Minibinder variants against an Alphaproteobacteria response regulator

Target, a response regulator from Alphaproteobacteria: MFAEHKRLLAIDDDVSSAELIVRIAERCRYEAFATSDSRGVMNLASALKPSILAVDICMPNLDANDLFELLAGEQYRGRILIVSGQEPKVLEETRQRALALGLDAPFALLKPLDIPSLRNILLDRDLASAA

Starting binder: MSEKERRAEELGAKIAQIYALMRDPEVSPEEIEDIEERLVEAFPEFAESIRDAIRQSGEVVRYEREAAQ

A model of the two together, with the target as the first chain:
Amino acid sequence: MFAEHKRLLAIDDDVSSAELIVRIAERCRYEAFATSDSRGVMNLASALKPSILAVDICMPNLDANDLFELLAGEQYRGRILIVSGQEPKVLEETRQRALALGLDAPFALLKPLDIPSLRNILLDRDLASAA
Amino acid sequence: MSEKERRAEELGAKIAQIYALMRDPEVSPEEIEDIEERLVEAFPEFAESIRDAIRQSGEVVRYEREAAQ
């Protein structure tokens, strides 16, 4: 349903992380946007129809499982990039929950974000979309 | 397309336009505030989402400029 545009929405209240994600996404030819309010994410996703959601799972007002259930219920077909400053185990468990709901979440990144890794993930989405 | 989907698509295009304007050095913060107000008036059901997206995206642009210096 969503995911009709080459747009990225970063859901992250850490401005430095949001800026890096936006900057690299723009270099990969995405229109890129940020929000810090997890409660408005479904409204923004329906408006912007982003092909990538970059979700910081450490945000204080975000329940990542609730967000993933909402996205799956709307049959979101874009890609979810899970971002975290938490331990790799928590990151992987969160990613697996998204996969179990049928969401496209093939990658996750720990903070501080590695620029080459982020760029490669964003370019992989372009290659997959072109196939 | 339903009316709800049409309104959402219209909103998305306007948010994208505002973000592009934030990066334009010829556009003043007051001009952005005026456009945001009009957008909120046109889409009152999305007001909090619009305000937060514009605020956070503005912080991102400001941070990017500071980091480049």

All structures and binding effects here are inferred by computation, not measured.

1. The candidate makes three swaps in the starting binder: Ala8→Leu, Ser49→Val and Tyr63→Lys. Ala8 grazes target Ser46 and Ala47, Ser49 hydrogen-bonds to target Asn43 and touches Leu44, and Tyr63 lies against target Val15, Ser16 and Glu19. Applied together, the swaps are predicted to strongly disfavor binding. No reliable pose emerges, so losing the serine hydroxyl or tyrosine ring is only a possible cause. The start remains the running best.

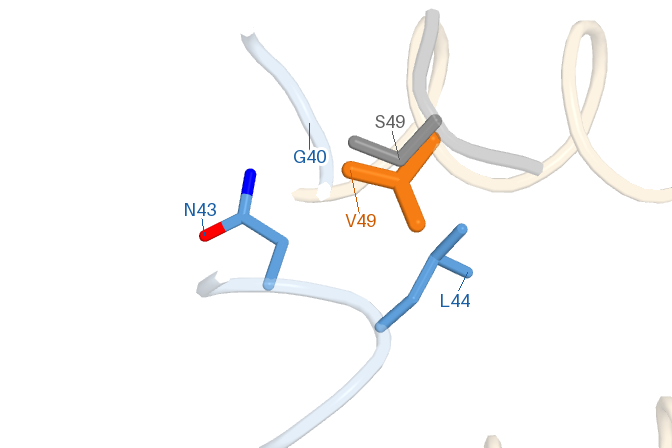
Binder Ser49→Val overlaid on the earlier pose, with the old side chain gray, the new one orange and target Gly40, Asn43 and Leu44 blue. Each close-up shows one of several predicted models, with close polar atoms joined by dashes; only those that persist from model to model count as bonds in the text.

2. Ala8→Val and Phe46→Leu change the binder's light contact with target Ser46 and Ala47 and its ring against target Asn43. This variant is predicted to bind the target worse. Its placement is uncertain; branching at position 8 or a smaller surface at 46 could be responsible.

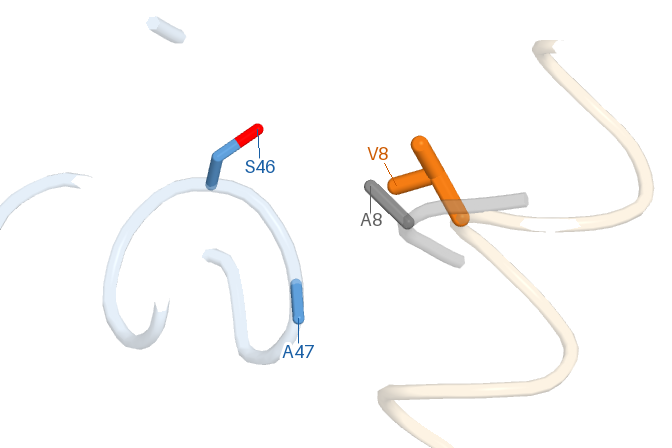
Binder Ala8→Val beside target Ser46 and Ala47.

3. Phe46→Tyr comes with Val60→Phe. Binder Phe46 touches target Asn43, while Val60 nestles against target Ala18, Glu19 and Val22. The candidate is expected to fall short of the running best. It finds no dependable pose, though a ring may be too large for the valine's site.

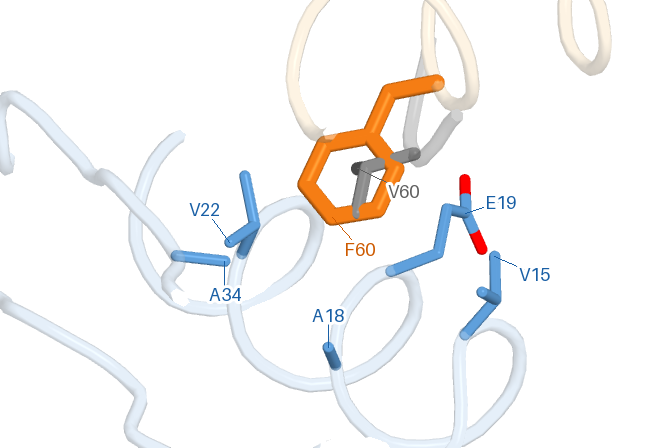
Binder Val60→Phe near target Ala18, Glu19 and Val22.

4. Ala16→Phe and Tyr19→Leu replace binder residues that both touch target Phe33. In the model, the pair hurts binding. Both keep that contact and Phe16 also reaches target Arg7 and Glu31, but binder Ile15 leaves Phe33 and binder Glu5 nears target Glu74. Disturbed packing and charge repulsion may outweigh the added contacts.

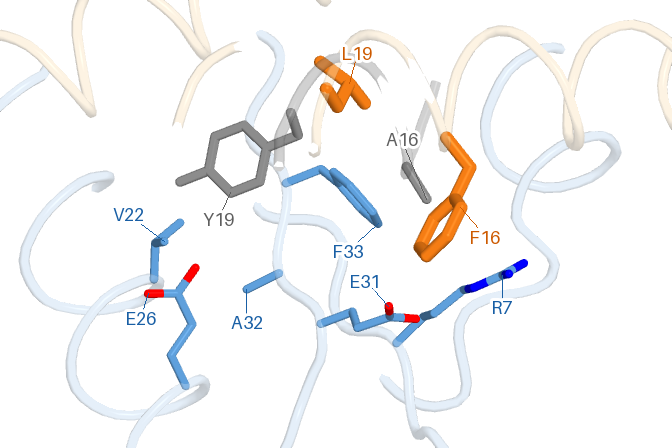
Binder Ala16→Phe and Tyr19→Leu near target Arg7, Glu31 and Phe33.

5. The swaps are Ala8→Asp, Ile15→Leu and Gln56→Glu. Ala8 skims target Ser46 and Ala47, and Ile15 rests on target Phe33 and Leu48. Gln56 hydrogen-bonds to the target's Asp12 backbone and lies along Ala34, Thr35 and Ser36. When the swaps are modeled, the complex is greatly destabilized. The new contacts are unresolved, but glutamate cannot donate glutamine's hydrogen bond and would bring negative charge to an acidic loop.

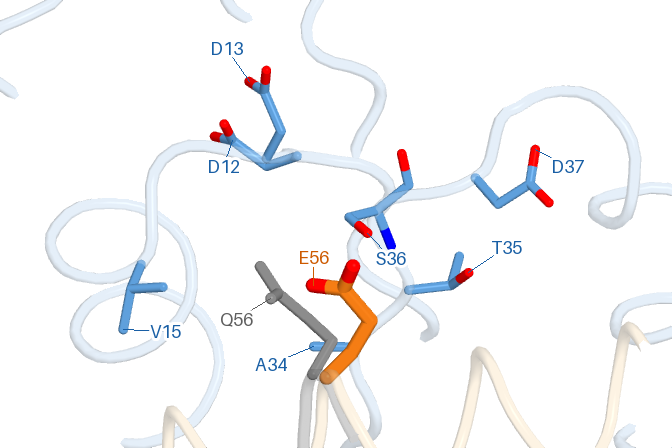
Binder Gln56→Glu overlaid on the earlier pose, near target Asp12, Asp13 and Ser36.

6. Asp52→Arg accompanies Val60→Arg. Asp52 hydrogen-bonds with target Thr35, Ser36 and the Asp37 backbone, and Val60 meets target Ala18, Glu19 and Val22. The variant is predicted to bind much less strongly. No clear pose separates the swaps, though a long, charged side chain may fit poorly at position 60.

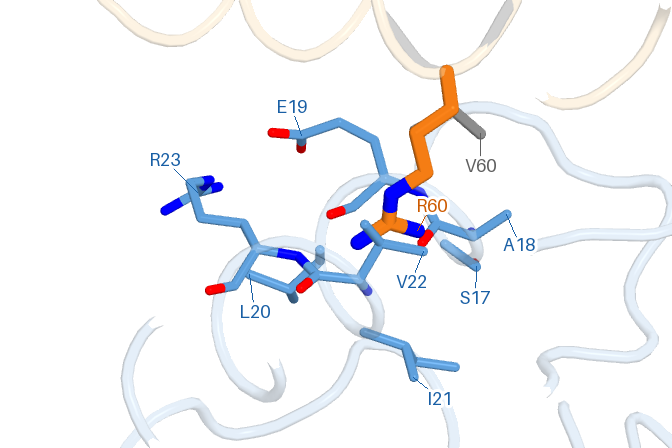
Binder Val60→Arg overlaid on the earlier pose, near target Ala18, Glu19 and Val22.

7. Asp52→Asn and Val60→Phe alter the same contacts, around target Ser36 and Val22 respectively. Applied to the running best, they heavily disfavor predicted binding. The geometry is again uncertain. Both candidates with Phe60 lose ground, which suggests crowding, although neither isolates that swap.

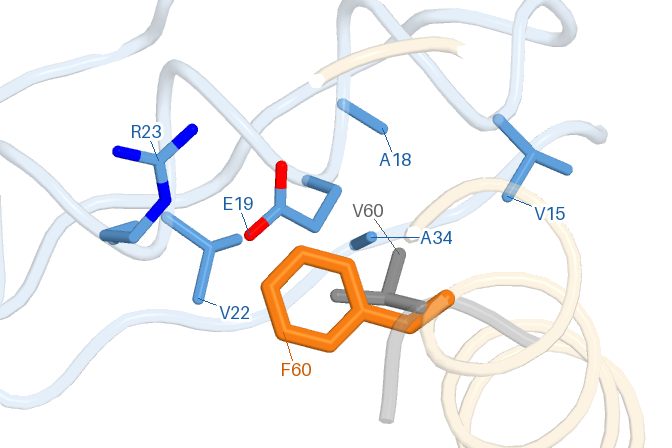
Binder Val60→Phe overlaid on the earlier pose, near target Ala18, Val22 and Ala34.

8. Gly12→Arg is paired with Tyr63→Arg. Binder Gly12 sits just within reach of target Arg7, Ala47 and Leu48, and Tyr63 covers target Val15, Ser16 and Glu19. This variant is predicted to bind the target far worse. Without a trustworthy pose, repulsion from target Arg7 and lost ring packing remain conjectures.

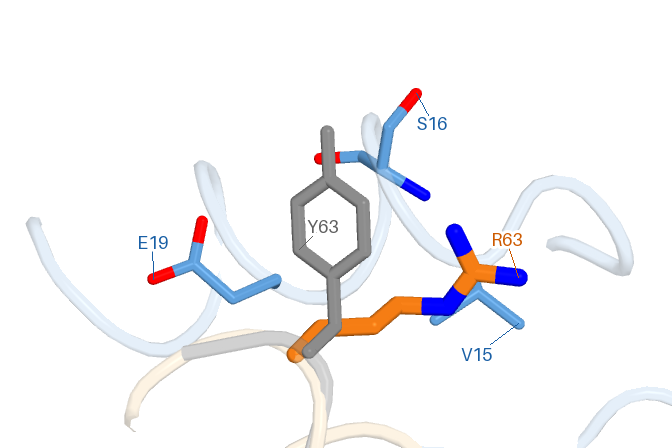
Binder Tyr63→Arg overlaid on the earlier pose, near target Val15, Ser16 and Glu19.

9. Val60→Arg and Tyr63→Arg replace side chains that meet the target helix around Glu19. Given both, the candidate is expected to fall far short of the running best. No settled arrangement results. This helix seems to need nonpolar packing more than a countercharge for its glutamate.

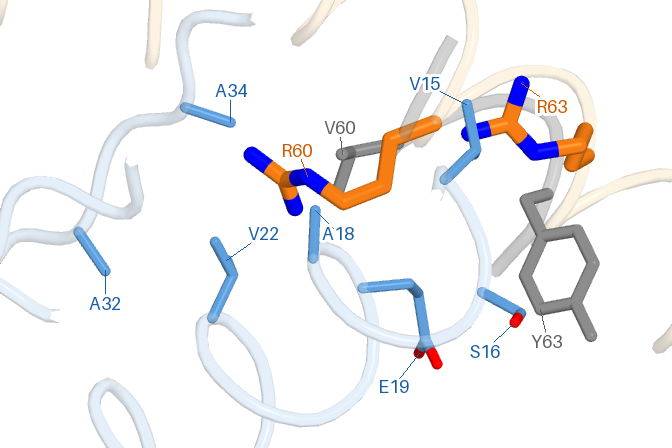
Binder Val60→Arg and Tyr63→Arg overlaid on the earlier pose, near target Val15, Glu19 and Val22.

10. Ala16→Val and Ala53→Thr enlarge binder residues touching target Phe33 and Leu44 respectively. By computation, the pair helps binding. Both contacts persist, and Thr53 adds a hydrogen bond to the target's Ala34 backbone. That bond or a snugger fit may explain the gain. Both swaps enter the running best.

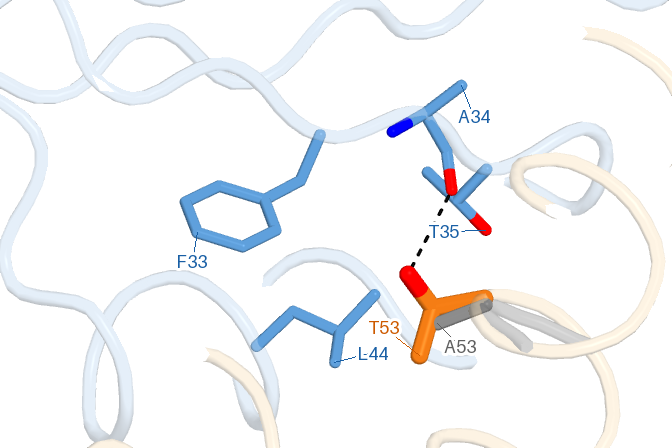
Binder Ala53→Thr near target Ala34 and Leu44.

11. Glu9→Arg and Arg23→Trp replace the binder's salt-bridge partners for target Lys49 and Glu26 respectively. The modeled complex is greatly destabilized. Arg9 now puts a positive charge beside Lys49, and Trp23 only brushes Glu26. Losing both bridges likely outweighs a new hydrogen bond from binder Tyr19 to the target's Ala32 backbone.

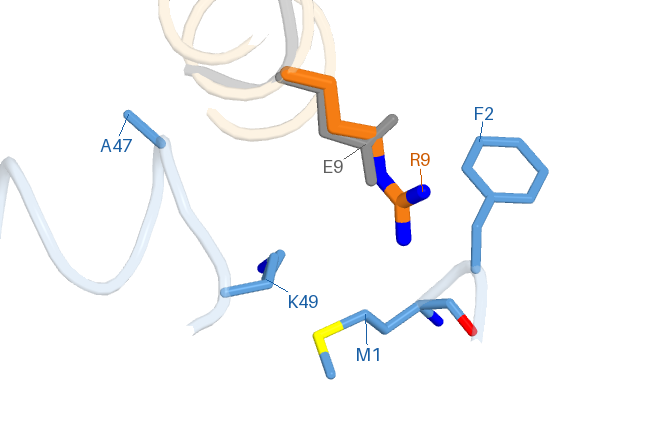
Binder Glu9→Arg near target Ala47 and Lys49.

12. The candidate carries Ala8→Asn and Tyr19→Phe. In the running best, Ala8 rests against target Ser46 and Ala47, and Tyr19 against target Phe33. The variant is predicted to bind more strongly. Asn8 keeps only Ser46 and Phe19 stays on Phe33, which does little to explain the gain. Shifts elsewhere may contribute: binder Glu9 hydrogen-bonds to target His5, and binder Asp52 no longer has its charge close to target Asp37. Both swaps are carried forward.

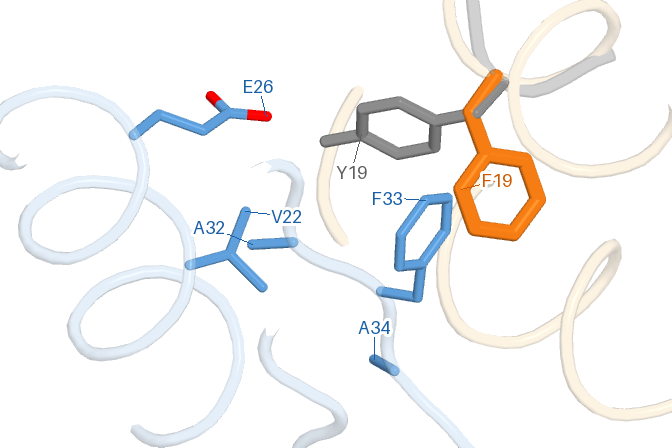
Binder Tyr19→Phe near target Val22, Ala32 and Phe33.

13. Asn8→Ala, Asp52→Leu and Thr53→Leu come together. Asn8 touches target Ser46, Asp52 hydrogen-bonds along target Thr35 to Asp37, and Thr53 bonds to the target's Ala34 backbone and touches Leu44. The candidate is expected to surpass the running best. Ala8 regains target Ala47, Leu52 leans on Asp37, and Leu53 spans Thr35 and Leu44. Binder Ser49 gains a hydrogen bond to target Asp37, and Gln56 one to the target's Asp13 backbone, although Ser49 leaves target Gly40 and Val16 leaves target Phe33. Fuller packing and less negative charge may repay the lost bonds. All three swaps are kept.

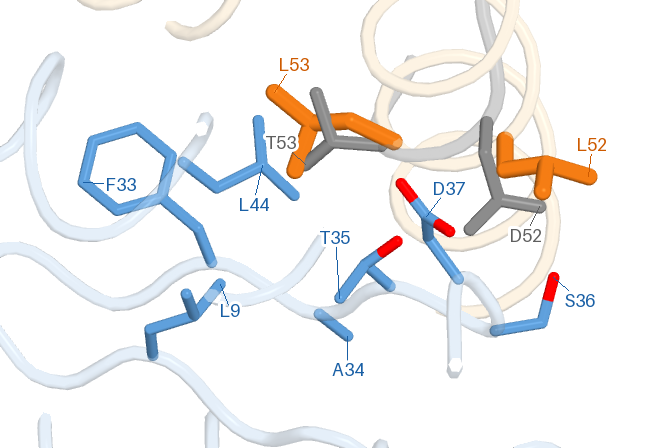
Binder Asp52→Leu and Thr53→Leu near target Thr35, Asp37 and Leu44.

14. Ala8→Tyr and Leu52→Gln change the binder's contacts with target Ser46 and Ala47, and with target Asp37. In the calculation, the pair hurts binding. Tyr8 hydrogen-bonds to target Asn43 and Gln52 to target Ser36, but binder Ser49 loses its bond to Asn43. The new bonds may not cover that loss and the cost of taking polar groups out of water.

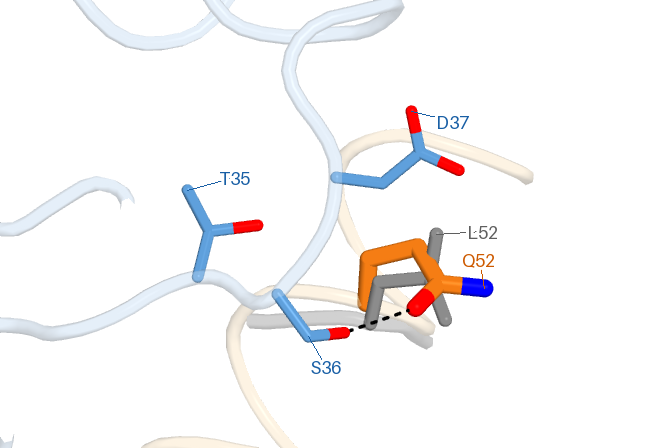
Binder Leu52→Gln beside target Thr35, Ser36 and Asp37.

15. The swaps are Arg23→His, Ser57→Phe and Val60→His. Binder Arg23 pairs with target Glu26, Ser57 hydrogen-bonds to the target's Ala34 backbone, and Val60 contacts target Ala18, Glu19 and Val22. When these are modeled, the complex is severely destabilized. No convincing pose remains; bulk at 57 and 60 could hold the helix off the target, and histidine is unlikely to sustain the salt bridge.

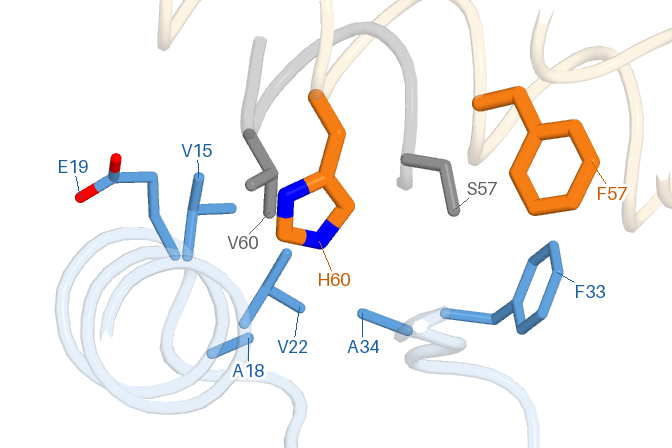
Binder Val60→His and Ser57→Phe near target Ala18, Val22, Phe33 and Ala34.

16. Ile15→Leu joins Gln56→Glu. Ile15 touches target Phe33 and Leu48, and Gln56 hydrogen-bonds to the backbone of target Asp12 and Asp13. The variant is expected to bind much less strongly. Leu15 keeps only Leu48, while Glu56 bonds to target Thr35 and Ser36 instead. Binder Ser57 also loses its backbone-to-backbone bond with target Ala34. Repulsion from the acidic loop is plausible, but its effect cannot be separated from the lost Phe33 contact.

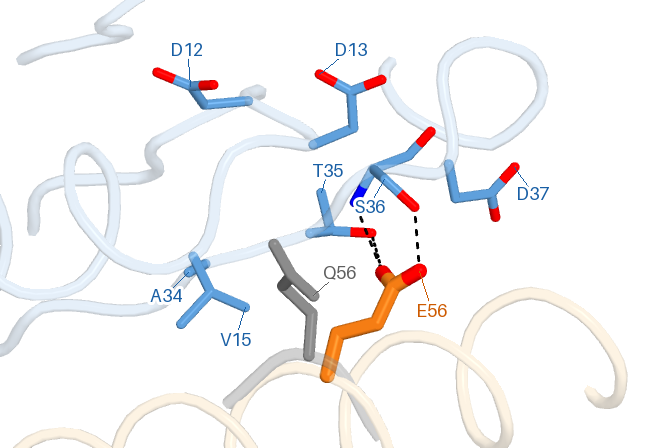
Binder Gln56→Glu near target Asp12, Asp13, Thr35 and Ser36.

Candidate 13 is the overall best and is predicted to bind far better than the start. Its net swaps are Ala16→Val, Tyr19→Phe, Asp52→Leu and Ala53→Leu.

Final binder: MSEKERRAEELGAKIVQIFALMRDPEVSPEEIEDIEERLVEAFPEFAESIRLLIRQSGEVVRYEREAAQ

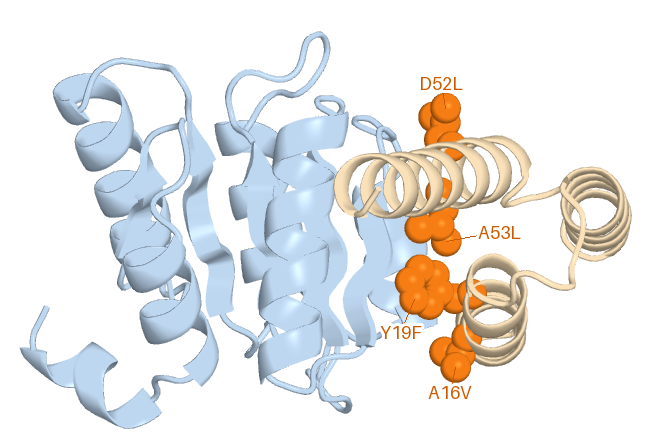
The final complex, with the target pale blue, the binder pale orange and side chains that differ from the start as orange spheres.

On the binder's first helix, the predictions favor nonpolar Ile15 and Phe19 against target Phe33, Leu11 against target Ala47, and modest side chains at 8 and 16. Binder Glu9 and Arg23 flank this patch with salt bridges to target Lys49 and Glu26.

On the third helix, they favor leucines at 52 and 53 against target Asp37, Thr35 and Leu44, with compact Val60 and aromatic Tyr63 on the target helix from Val15 to Val22. Neutral polar residues supply the hydrogen bonds: Ser49 to target Asp37 and Asn43, Gln56 to the target's Asp12 and Asp13 backbone, and Ser57 to its Ala34 backbone.

The predictions argue against bulk at binder positions 12, 57 or 60, a positive charge at 63, an acid at 56, and giving up the salt bridges. Each preference is an inference from swaps made in combination.